Biochemist: The target is a DUF2521 family protein, possibly just one domain of it, and the binder is a 69-residue minibinder. The target chain reads: MAEVLSFYQLKTKRDVTLEKKLLRTLSLQQVTAASEKFTKKLFPFADDPAGIMSDGCIDFAIEAFLAGGRYGESSKYGESFDDIKKRSFQEEAELIEELAGCLQSWGICSVWSGKCHVYIHLQRIFLSMWWQEGFRESEKRHKLRLH
The starting binder reads: ETFVSIFAKNMSIEEVESQIEYLESLLEYNEELAKKGEDAEPLKEVIEIIKEFIEEFEEALEEKEEEEQ

Predicted complex (target, then binder):
């Protein structure tokens, strides 16, 4: 019982340490700018006075970035980027569905309420861009450590 | 500065080309759905946004190819 908790605590500390190192490479200004540009394209006339949709997109961008980062060491085994991305497909699909659900619930005045599934490919594009950024940063970090 | 340009700065030529191919397949898929008539209005919006992203990535690709010369 105590050994199991000790392993769990050590594993959690490693995860937090990795996430902190990856997040230091992330430009909050770029995440914010990309999220604002994305929400303006999706909902050009929607009211977002408190920035709830934009802030939510920032949170999902960070989650996608960290998700991509978890795959970064796989490239040292010769696996192609495309094959690695295929392995992450289900995890990405779950994140995309969560974003879609949040956007639907945050978009109070959407004229196409209940049609968020039509926009799923745009949400996939948004999250995929951040996934690739996280993967790229993590890959760079592992290459430096192998020197 | 566009949504695409924020990401394209850090992408290789091969990554940009791959992204364009992906977006073109998404475009084709959504255009076929629009022909079926279901959800036509929101599909038009999605199609136009995908076309804009493709154009922006194509512009970024041209800039990167010029930089390699």
């Amino acid at each position: 019982m105590a050994e199991v908790l000790s392993f769990y605590q050590l594993k959690t500390k490693r995860d937090v340490t990795l996430e902190k190192k990856l997040l230091r490479t992330l430009s909050l200004q770029q995440v914010t700018a990309a999220s604002e540009k994305f929400t303006k394209k999706l909902f050009p006339f929607a009211d977002d006075p408190a920035g709830i949709m934009s802030d939510g997109c920032i949170d999902f961008a960070i989650e996608a970035f960290l998700a991509g980062g978890r795959y970064g060491e796989s490239s040292k085994y010769g696996e192609s980027f495309d094959d690695i991305k295929k392995r992450s497909f289900q995890e990405e699909a779950e994140l995309i569905e969560e974003l879609a659900g949040c956007l639907q619930s945050w978009g109070i005045c959407s004229v196409w309420s209940g049609k968020c599934h039509v926009y799923i490919h745009l949400q996939r594009i948004f999250l995929s861009m951040w996934w690739q950024e996280g993967f790229r940063e993590s890959e760079k970090r592992h290459k430096l450590r192998l020197h | 500065e566009t949504f695409v340009s924020i990401f394209a700065k850090n992408m290789s030529i091969e990554e940009v080309e791959s992204q364009i191919e992906y977006l073109e397949s998404l475009l084709e898929y959504n255009e076929e759905l629009a022909k079926k008539g279901e959800d036509a209005e929101p599909l038009k919006e999605v199609i136009e946004i995908i076309k804009e992203f493709i154009e922006e990535f194509e512009e970024a690709l041209e800039e990167k190819e010029e930089e390699e010369q």
How does this starting design sit?

Structural biologist: Its three helices cover two helical stretches of the target, roughly Gln30 to Leu42 and Val118 to Arg136. Binder Phe3, Ile6 and Phe7 lie against target Ala33, Ala34, Phe38, Met129 and Trp130. Binder Val46, Ile49 and Phe53 cover target Val118, Leu122, Ile125 and Lys41. Charged pairs sit around this greasy core: binder Glu15 with target Arg136, Asp39 with Lys115, and Glu52 with Lys41. Every structure here is modelled, and every verdict on binding is a prediction from a computed interface score, not a measurement.

Biochemist: Start with F53W. Phe53, on the binder's third helix, rests against the target's Lys41 and Ile125. Would F53W tighten or loosen the grip on the target?

Structural biologist: Tighten it, by prediction, so Trp53 joins the baseline. The new side chain reaches target Phe38, Leu122 and Ile125. The likely reason is size: a larger aromatic ring covers more of this nonpolar patch.

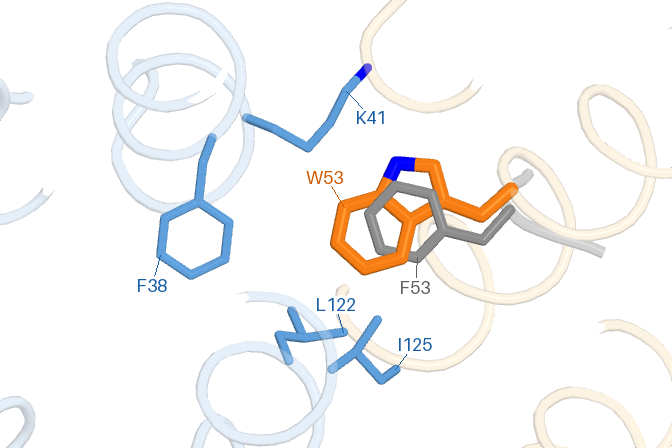
Close-up of F53W, with the old side chain gray, the new one orange and the target's Phe38, Lys41, Leu122 and Ile125 blue. The close-ups each come from a single predicted structure, whose polar contacts are dashed; the discussion ignores those that don't recur across predictions.

Biochemist: Next is E15L, on helix 2. Glu15 forms a salt bridge with the target's Arg136. Is binding to the target worse or better with E15L?

Structural biologist: Worse, by prediction, so Glu15 stays. Leu15 makes only a faint contact with target Gln132. Leucine has no charge to offer Arg136, which probably accounts for the loss.

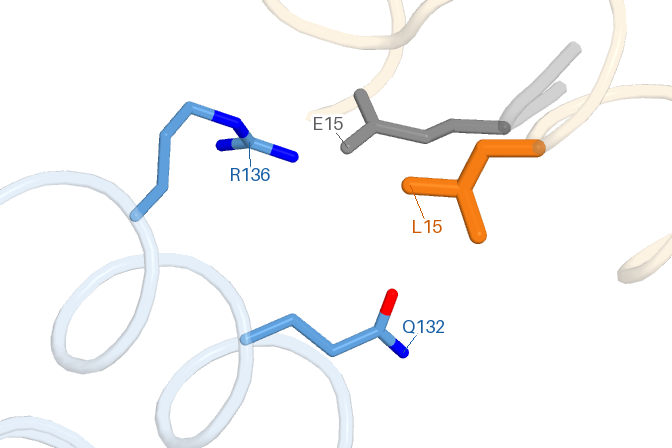
Close-up of E15L, with the target's Gln132 and Arg136.

Biochemist: Now three together: F7Y/Y29E/E52L. Phe7 sits among target Ala34, Met129 and Trp130, Tyr29 touches His121, and Glu52 pairs with Lys41. Is the F7Y/Y29E/E52L variant going to bind the target worse?

Structural biologist: Yes, much worse, as predicted, and the baseline stands. The model can't place this design reliably, so there are no new contacts to read. Tyr7 would bring a polar hydroxyl into a nonpolar pocket, which may hurt, but the three changes can't be separated here.

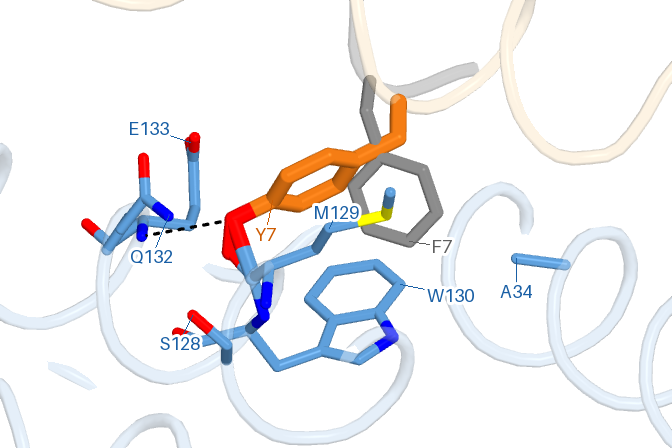
Close-up of F7Y, with the target's Ala34, Ser128, Met129, Trp130, Gln132 and Glu133.

Biochemist: K9T is a single change on helix 1. Lys9 only grazes the target's Gln30. Would K9T tighten or loosen the grip on the target?

Structural biologist: Neither, likely; the predicted binding is about level, and Lys9 stays. Thr9 has no lasting contact with the target, while the binder's Ile6 picks up Gln30. Lys9 had little contact to lose, which fits the flat result.

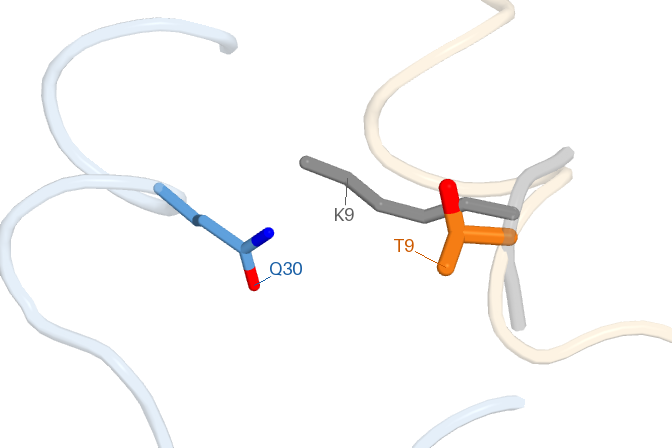
Close-up of K9T, with the target's Gln30.

Biochemist: Then E52L alone. Glu52, on helix 3, holds that salt bridge with target Lys41. Is binding to the target worse or better with E52L?

Structural biologist: Neither; it is predicted to be about unchanged, and Glu52 is kept. Leu52 retains only a slight touch on Lys41. So this salt bridge seems to add little by itself, perhaps because it lies beside the greasy core rather than in it. It also makes E52L an unlikely sole cause of the earlier triple's collapse.

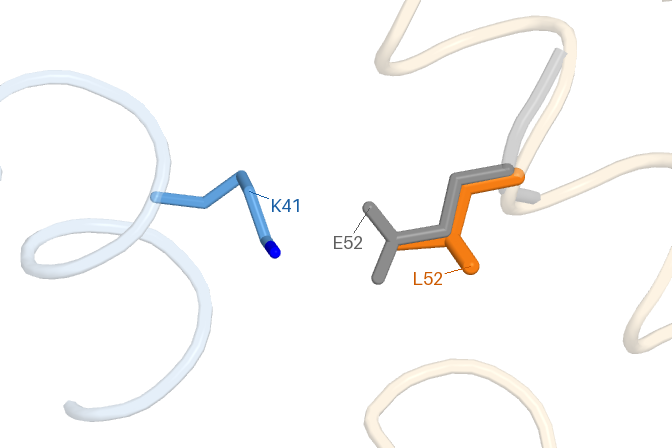
Close-up of E52L, with the target's Lys41.

Biochemist: Another triple, E15A/D39Q/F57Y. Glu15 pairs with target Arg136, Asp39 pairs with Lys115 and rests on Val118, and Phe57 lies on Met129. Is the E15A/D39Q/F57Y variant going to bind the target worse?

Structural biologist: Yes, far worse, according to the prediction, so none is adopted. Ala15 and Tyr57 keep only weak contacts with Arg136 and Met129, and Gln39 has no stable one. Two neutral residues replace two acids that faced basic partners, which probably contributes, though no single change can be blamed.

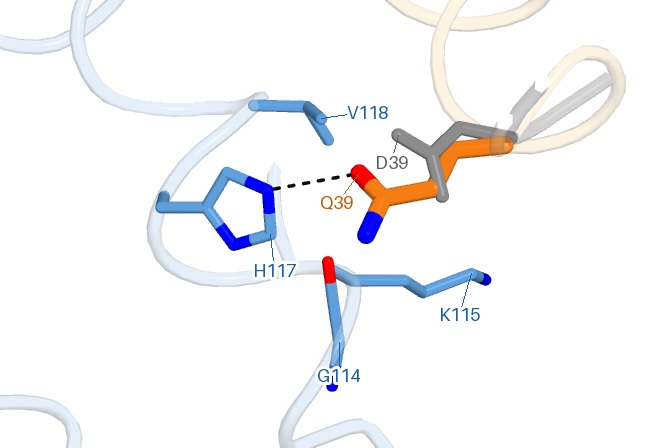
Close-up of D39Q, with the target's Gly114, Lys115, His117 and Val118.

Biochemist: T2S/D39N/W53L comes next. Thr2 brushes target Lys37, Asp39 has its Lys115 pairing and Val118 contact, and Trp53 covers Phe38, Leu122 and Ile125. Would T2S/D39N/W53L tighten or loosen the grip on the target?

Structural biologist: Loosen it, and by a large predicted margin; the baseline is unchanged. Ser2 still brushes Lys37, Asn39 keeps Val118 but not the salt bridge, and Leu53 keeps only Ile125. Binder Glu56 gains a salt bridge with Lys41, yet that doesn't rescue the design. The smaller side chain at 53 is one plausible cause, still unseparated from the others.

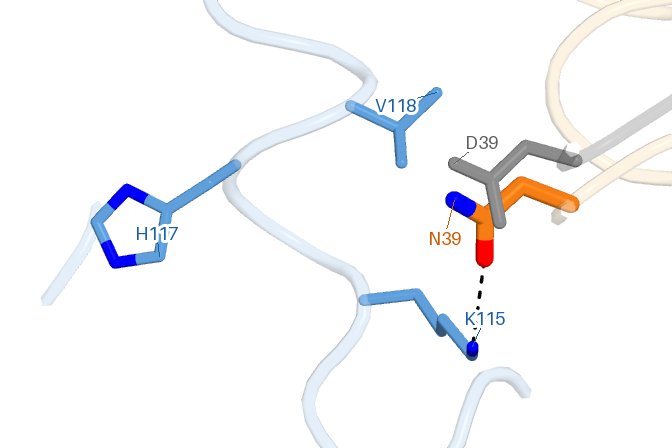
Close-up of D39N, with the target's Lys115, His117 and Val118.

Biochemist: Consider I6S/E15A/D39L. Ile6 lies on target Ala33, Ala34 and Lys37, while Glu15 and Asp39 have the salt bridges already described. Is binding to the target worse or better with I6S/E15A/D39L?

Structural biologist: Worse, by prediction, and the baseline stays. The whole binder shifts in the model. Ser6 keeps the two alanines but loses Lys37, Ala15 rests on Arg136 without pairing, and Leu39 finds no steady partner. Losing both a greasy side chain and two charges may explain it, but the shares are unknown.

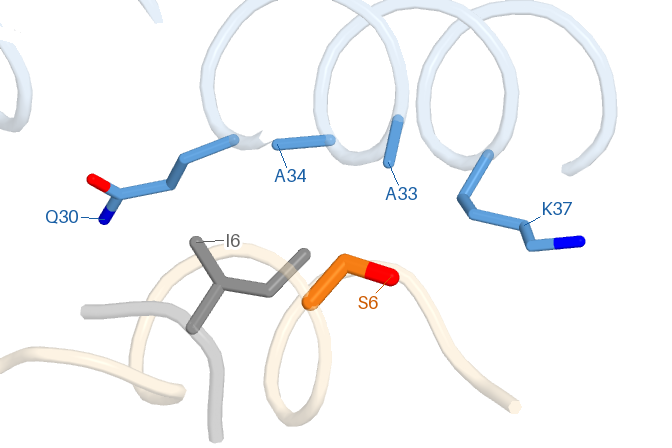
Close-up of I6S, with the target's Gln30, Ala33, Ala34 and Lys37.

Biochemist: Now W53L on its own, taking Trp53 off target Phe38, Leu122 and Ile125. Is the W53L variant going to bind the target worse?

Structural biologist: Yes, far worse, as modelled, so Trp53 remains. Leu53 touches Lys41 and Ile125 but gives up Phe38 and Leu122. Leucine is smaller and not aromatic, so it probably fills this patch poorly. This change alone could account for much of the drop in T2S/D39N/W53L.

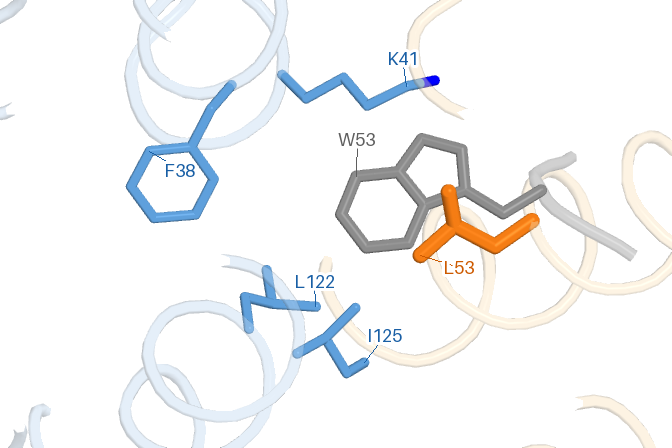
Close-up of W53L, with the target's Phe38, Lys41, Leu122 and Ile125.

Biochemist: Back to position 15 with E15Y, again replacing the partner of target Arg136. Would E15Y tighten or loosen the grip on the target?

Structural biologist: Loosen it, by a wide predicted margin; Glu15 stays. Tyr15 turns to target Phe81 and Gln132, and the binder's Gln19 loses Met129. As with leucine, the negative charge that suits Arg136 is gone, and the tyrosine's new contacts don't appear to make up for it.

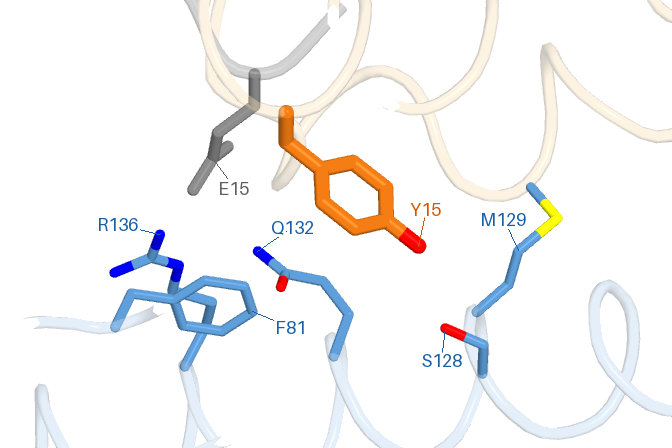
Close-up of E15Y, with the target's Phe81, Ser128, Met129, Gln132 and Arg136.

Biochemist: F7Q/E45D/E52R is another group. Phe7 sits on target Ala34, Met129 and Trp130, Glu45 hydrogen-bonds to Tyr119, and Glu52 pairs with Lys41. Is binding to the target worse or better with F7Q/E45D/E52R?

Structural biologist: Much worse, by prediction, and nothing is adopted. No dependable pose emerges, so the new contacts are unknown. Polar Gln7 in a greasy pocket and positive Arg52 near Lys41 are both reasonable suspects, but the group doesn't tell them apart.

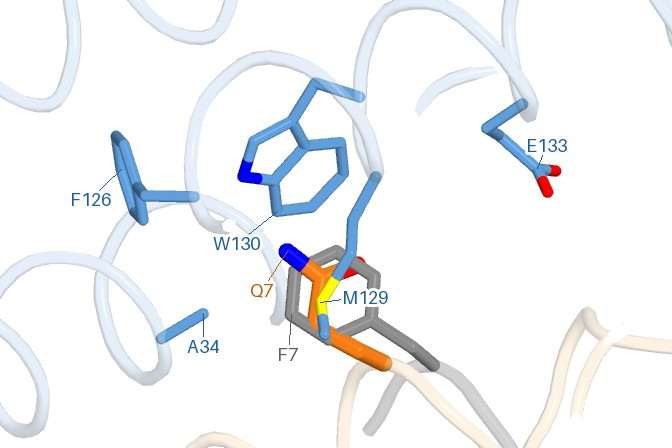
Close-up of F7Q, with the target's Ala34, Phe126, Met129, Trp130 and Glu133.

Biochemist: At the front end, E1R. Glu1 uses its backbone to hydrogen-bond with the target's Lys37. Is the E1R variant going to bind the target worse?

Structural biologist: Yes, worse, by prediction, so Glu1 stays. The backbone hydrogen bond survives, so its loss isn't the cause. More likely, a positive side chain is unwelcome close to the positive Lys37.

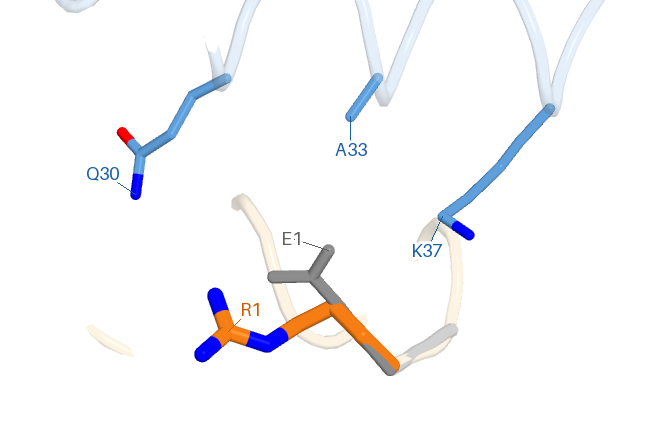
Close-up of E1R, with the target's Gln30, Ala33 and Lys37.

Biochemist: Then F3L/Y29H/V46I. Phe3 covers target Ala34, Lys37, Phe38 and Phe126, Tyr29 touches His121, and Val46 rests on Val118, Tyr119 and Leu122. Would F3L/Y29H/V46I tighten or loosen the grip on the target?

Structural biologist: Loosen it, with a large predicted drop; the baseline holds. The pose is again unreliable. Leu3 lacks the aromatic ring that lies by Phe38 and Phe126, a possible cause, but the other two changes came with it.

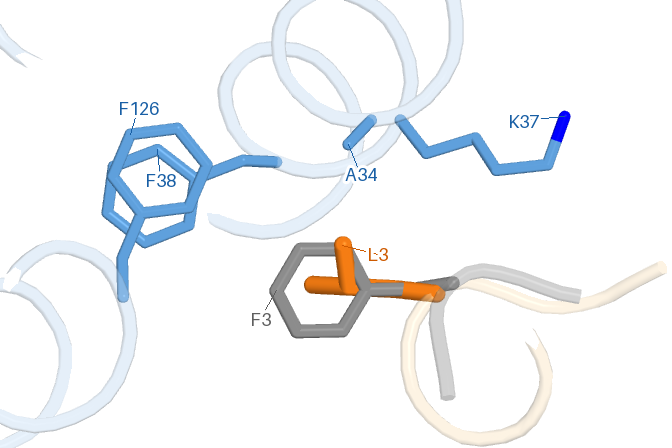
Close-up of F3L, with the target's Ala34, Lys37, Phe38 and Phe126.

Biochemist: E1Q returns to the first residue, with its backbone hydrogen bond to target Lys37. Is binding to the target worse or better with E1Q?

Structural biologist: Neither; the prediction is about equal, and Glu1 is kept. Gln1 makes the same backbone hydrogen bond. Neutral passes where positive didn't, which fits the idea that Arg1 suffers from repulsion.

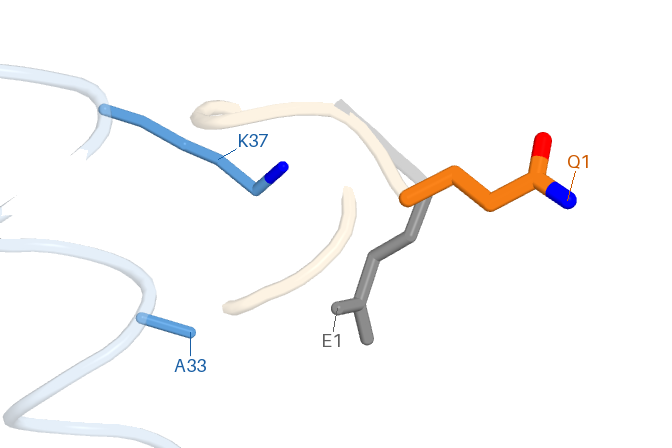
Close-up of E1Q, with the target's Ala33 and Lys37.

Biochemist: Next, N30H/L43H/E52D. Asn30 barely reaches target His121, Leu43 rests on Val118, and Glu52 pairs with Lys41. Is the N30H/L43H/E52D variant going to bind the target worse?

Structural biologist: No, better, by prediction, so all three join Trp53 in the baseline. His30 lightly touches Val118 and His121, His43 stays on Val118, and Asp52 keeps the Lys41 salt bridge while resting closer against that residue. Elsewhere contacts are both gained and lost, so they don't show which substitution helps. Asp52 at least preserves the charge match.

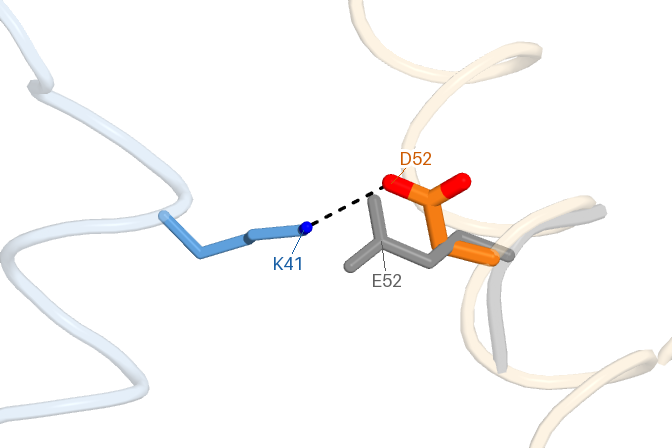
Close-up of E52D, with the target's Lys41.

Biochemist: On that new baseline, E1A/F7W/P42A. Glu1 has its backbone bond to target Lys37, Phe7 touches Ala34, Met129, Trp130 and Glu133, and Pro42 sits on Lys115 and Val118. Would E1A/F7W/P42A tighten or loosen the grip on the target?

Structural biologist: Loosen it, far down by prediction, and the baseline stays. Ala1 keeps the backbone bond, and Ala42 rests on Val118 and Tyr119. Trp7 meets Phe126, Met129 and Trp130 but leaves Ala34, while neighbouring Ile6 loses Ala33, Ala34 and Lys37. Tryptophan may be too bulky here, though the group leaves that unproven.

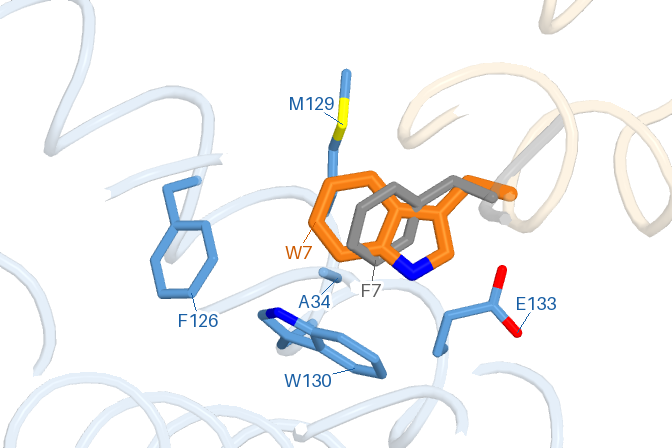
Close-up of F7W, with the target's Ala34, Phe126, Met129, Trp130 and Glu133.

Biochemist: K9V revisits Lys9 and its light touch on target Gln30. Is binding to the target worse or better with K9V?

Structural biologist: Neither; it is predicted to be much the same, and Lys9 remains. Val9 has no steady contact with the target. Like threonine, it replaces a side chain that was doing little there.

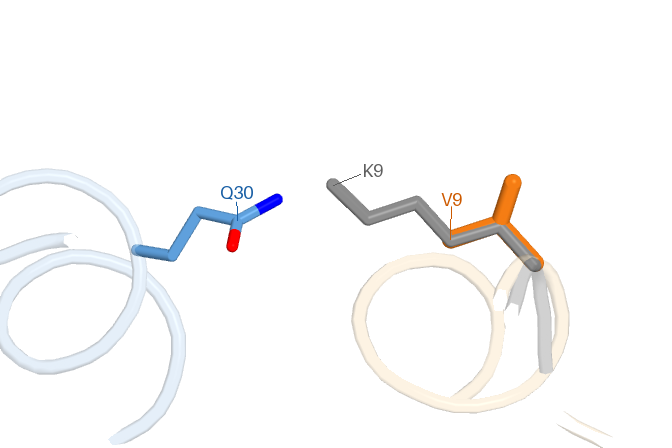
Close-up of K9V, with the target's Gln30.

Biochemist: Then E1R/F3L/I49L. Glu1 bonds through its backbone to target Lys37, Phe3 covers Ala34, Lys37, Phe38 and Phe126, and Ile49 lies on Lys41, Leu42 and Leu122. Is the E1R/F3L/I49L variant going to bind the target worse?

Structural biologist: Yes, far worse, by prediction, so the baseline is unchanged. The pose can't be trusted. Arg1 was already unfavorable alone, but that drop was smaller, so Leu3, Leu49 or the combination probably adds to it.

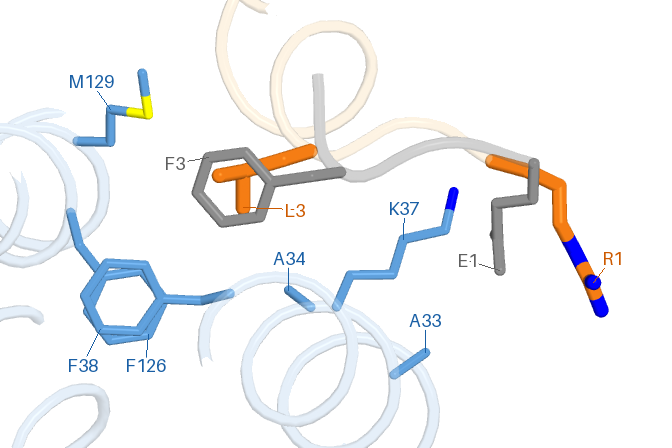
Close-up of F3L and E1R, with the target's Ala33, Ala34, Lys37, Phe38, Phe126 and Met129.

Biochemist: Finally P42A alone, with Pro42 resting on target Lys115 and Val118. Would P42A tighten or loosen the grip on the target?

Structural biologist: Neither, likely; the prediction is about level, and Pro42 stays. Ala42 trades Lys115 for Tyr119 and keeps Val118, so a small nonpolar side chain seems to suffice. That makes P42A an unlikely main cause of the E1A/F7W/P42A drop.

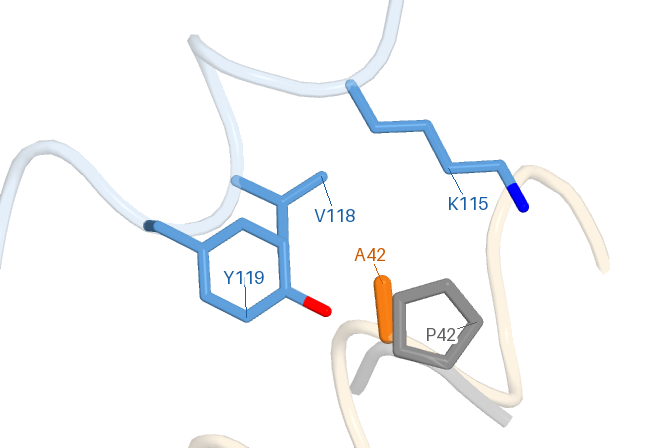
Close-up of P42A, with the target's Lys115, Val118 and Tyr119.

Biochemist: So which design leads overall?

Structural biologist: The baseline carrying F53W/N30H/L43H/E52D, which is predicted to bind better than the start. Its sequence reads: ETFVSIFAKNMSIEEVESQIEYLESLLEYHEELAKKGEDAEPHKEVIEIIKDWIEEFEEALEEKEEEEQ

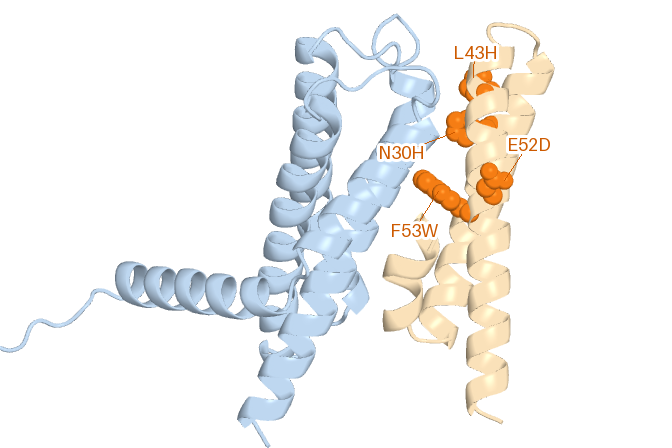
The whole final complex, with the target pale blue, the binder pale orange, and the side chains that differ from the start as orange spheres.

Biochemist: What does this target want from a binder?

Structural biologist: The predictions favor a large aromatic at binder position 53, against target Phe38, Leu122 and Ile125: tryptophan ranks above phenylalanine, and leucine falls far behind. They also favor glutamate at 15, facing Arg136; leucine and tyrosine both lose out there, and alanine appears only in weaker groups.

Phenylalanine looks worth keeping at 3 and 7, where the target is nonpolar. Every design that changes either one drops sharply, but always with other changes alongside, so that advice is provisional. The same caution covers Ile6 and Asp39.

At 52, an acid suits Lys41, and aspartate belongs to the favored trio, yet leucine costs little on its own. Histidines at 30 and 43 come from that same trio, so their separate worth is unknown. Position 1 tolerates glutamine, but arginine beside Lys37 is best avoided. Position 9 looks free to vary, and 42 accepts proline or alanine. In short, the predictions favor filling the greasy groove with aromatics, setting an acid opposite Arg136, and keeping added positive charge away from the target's lysines.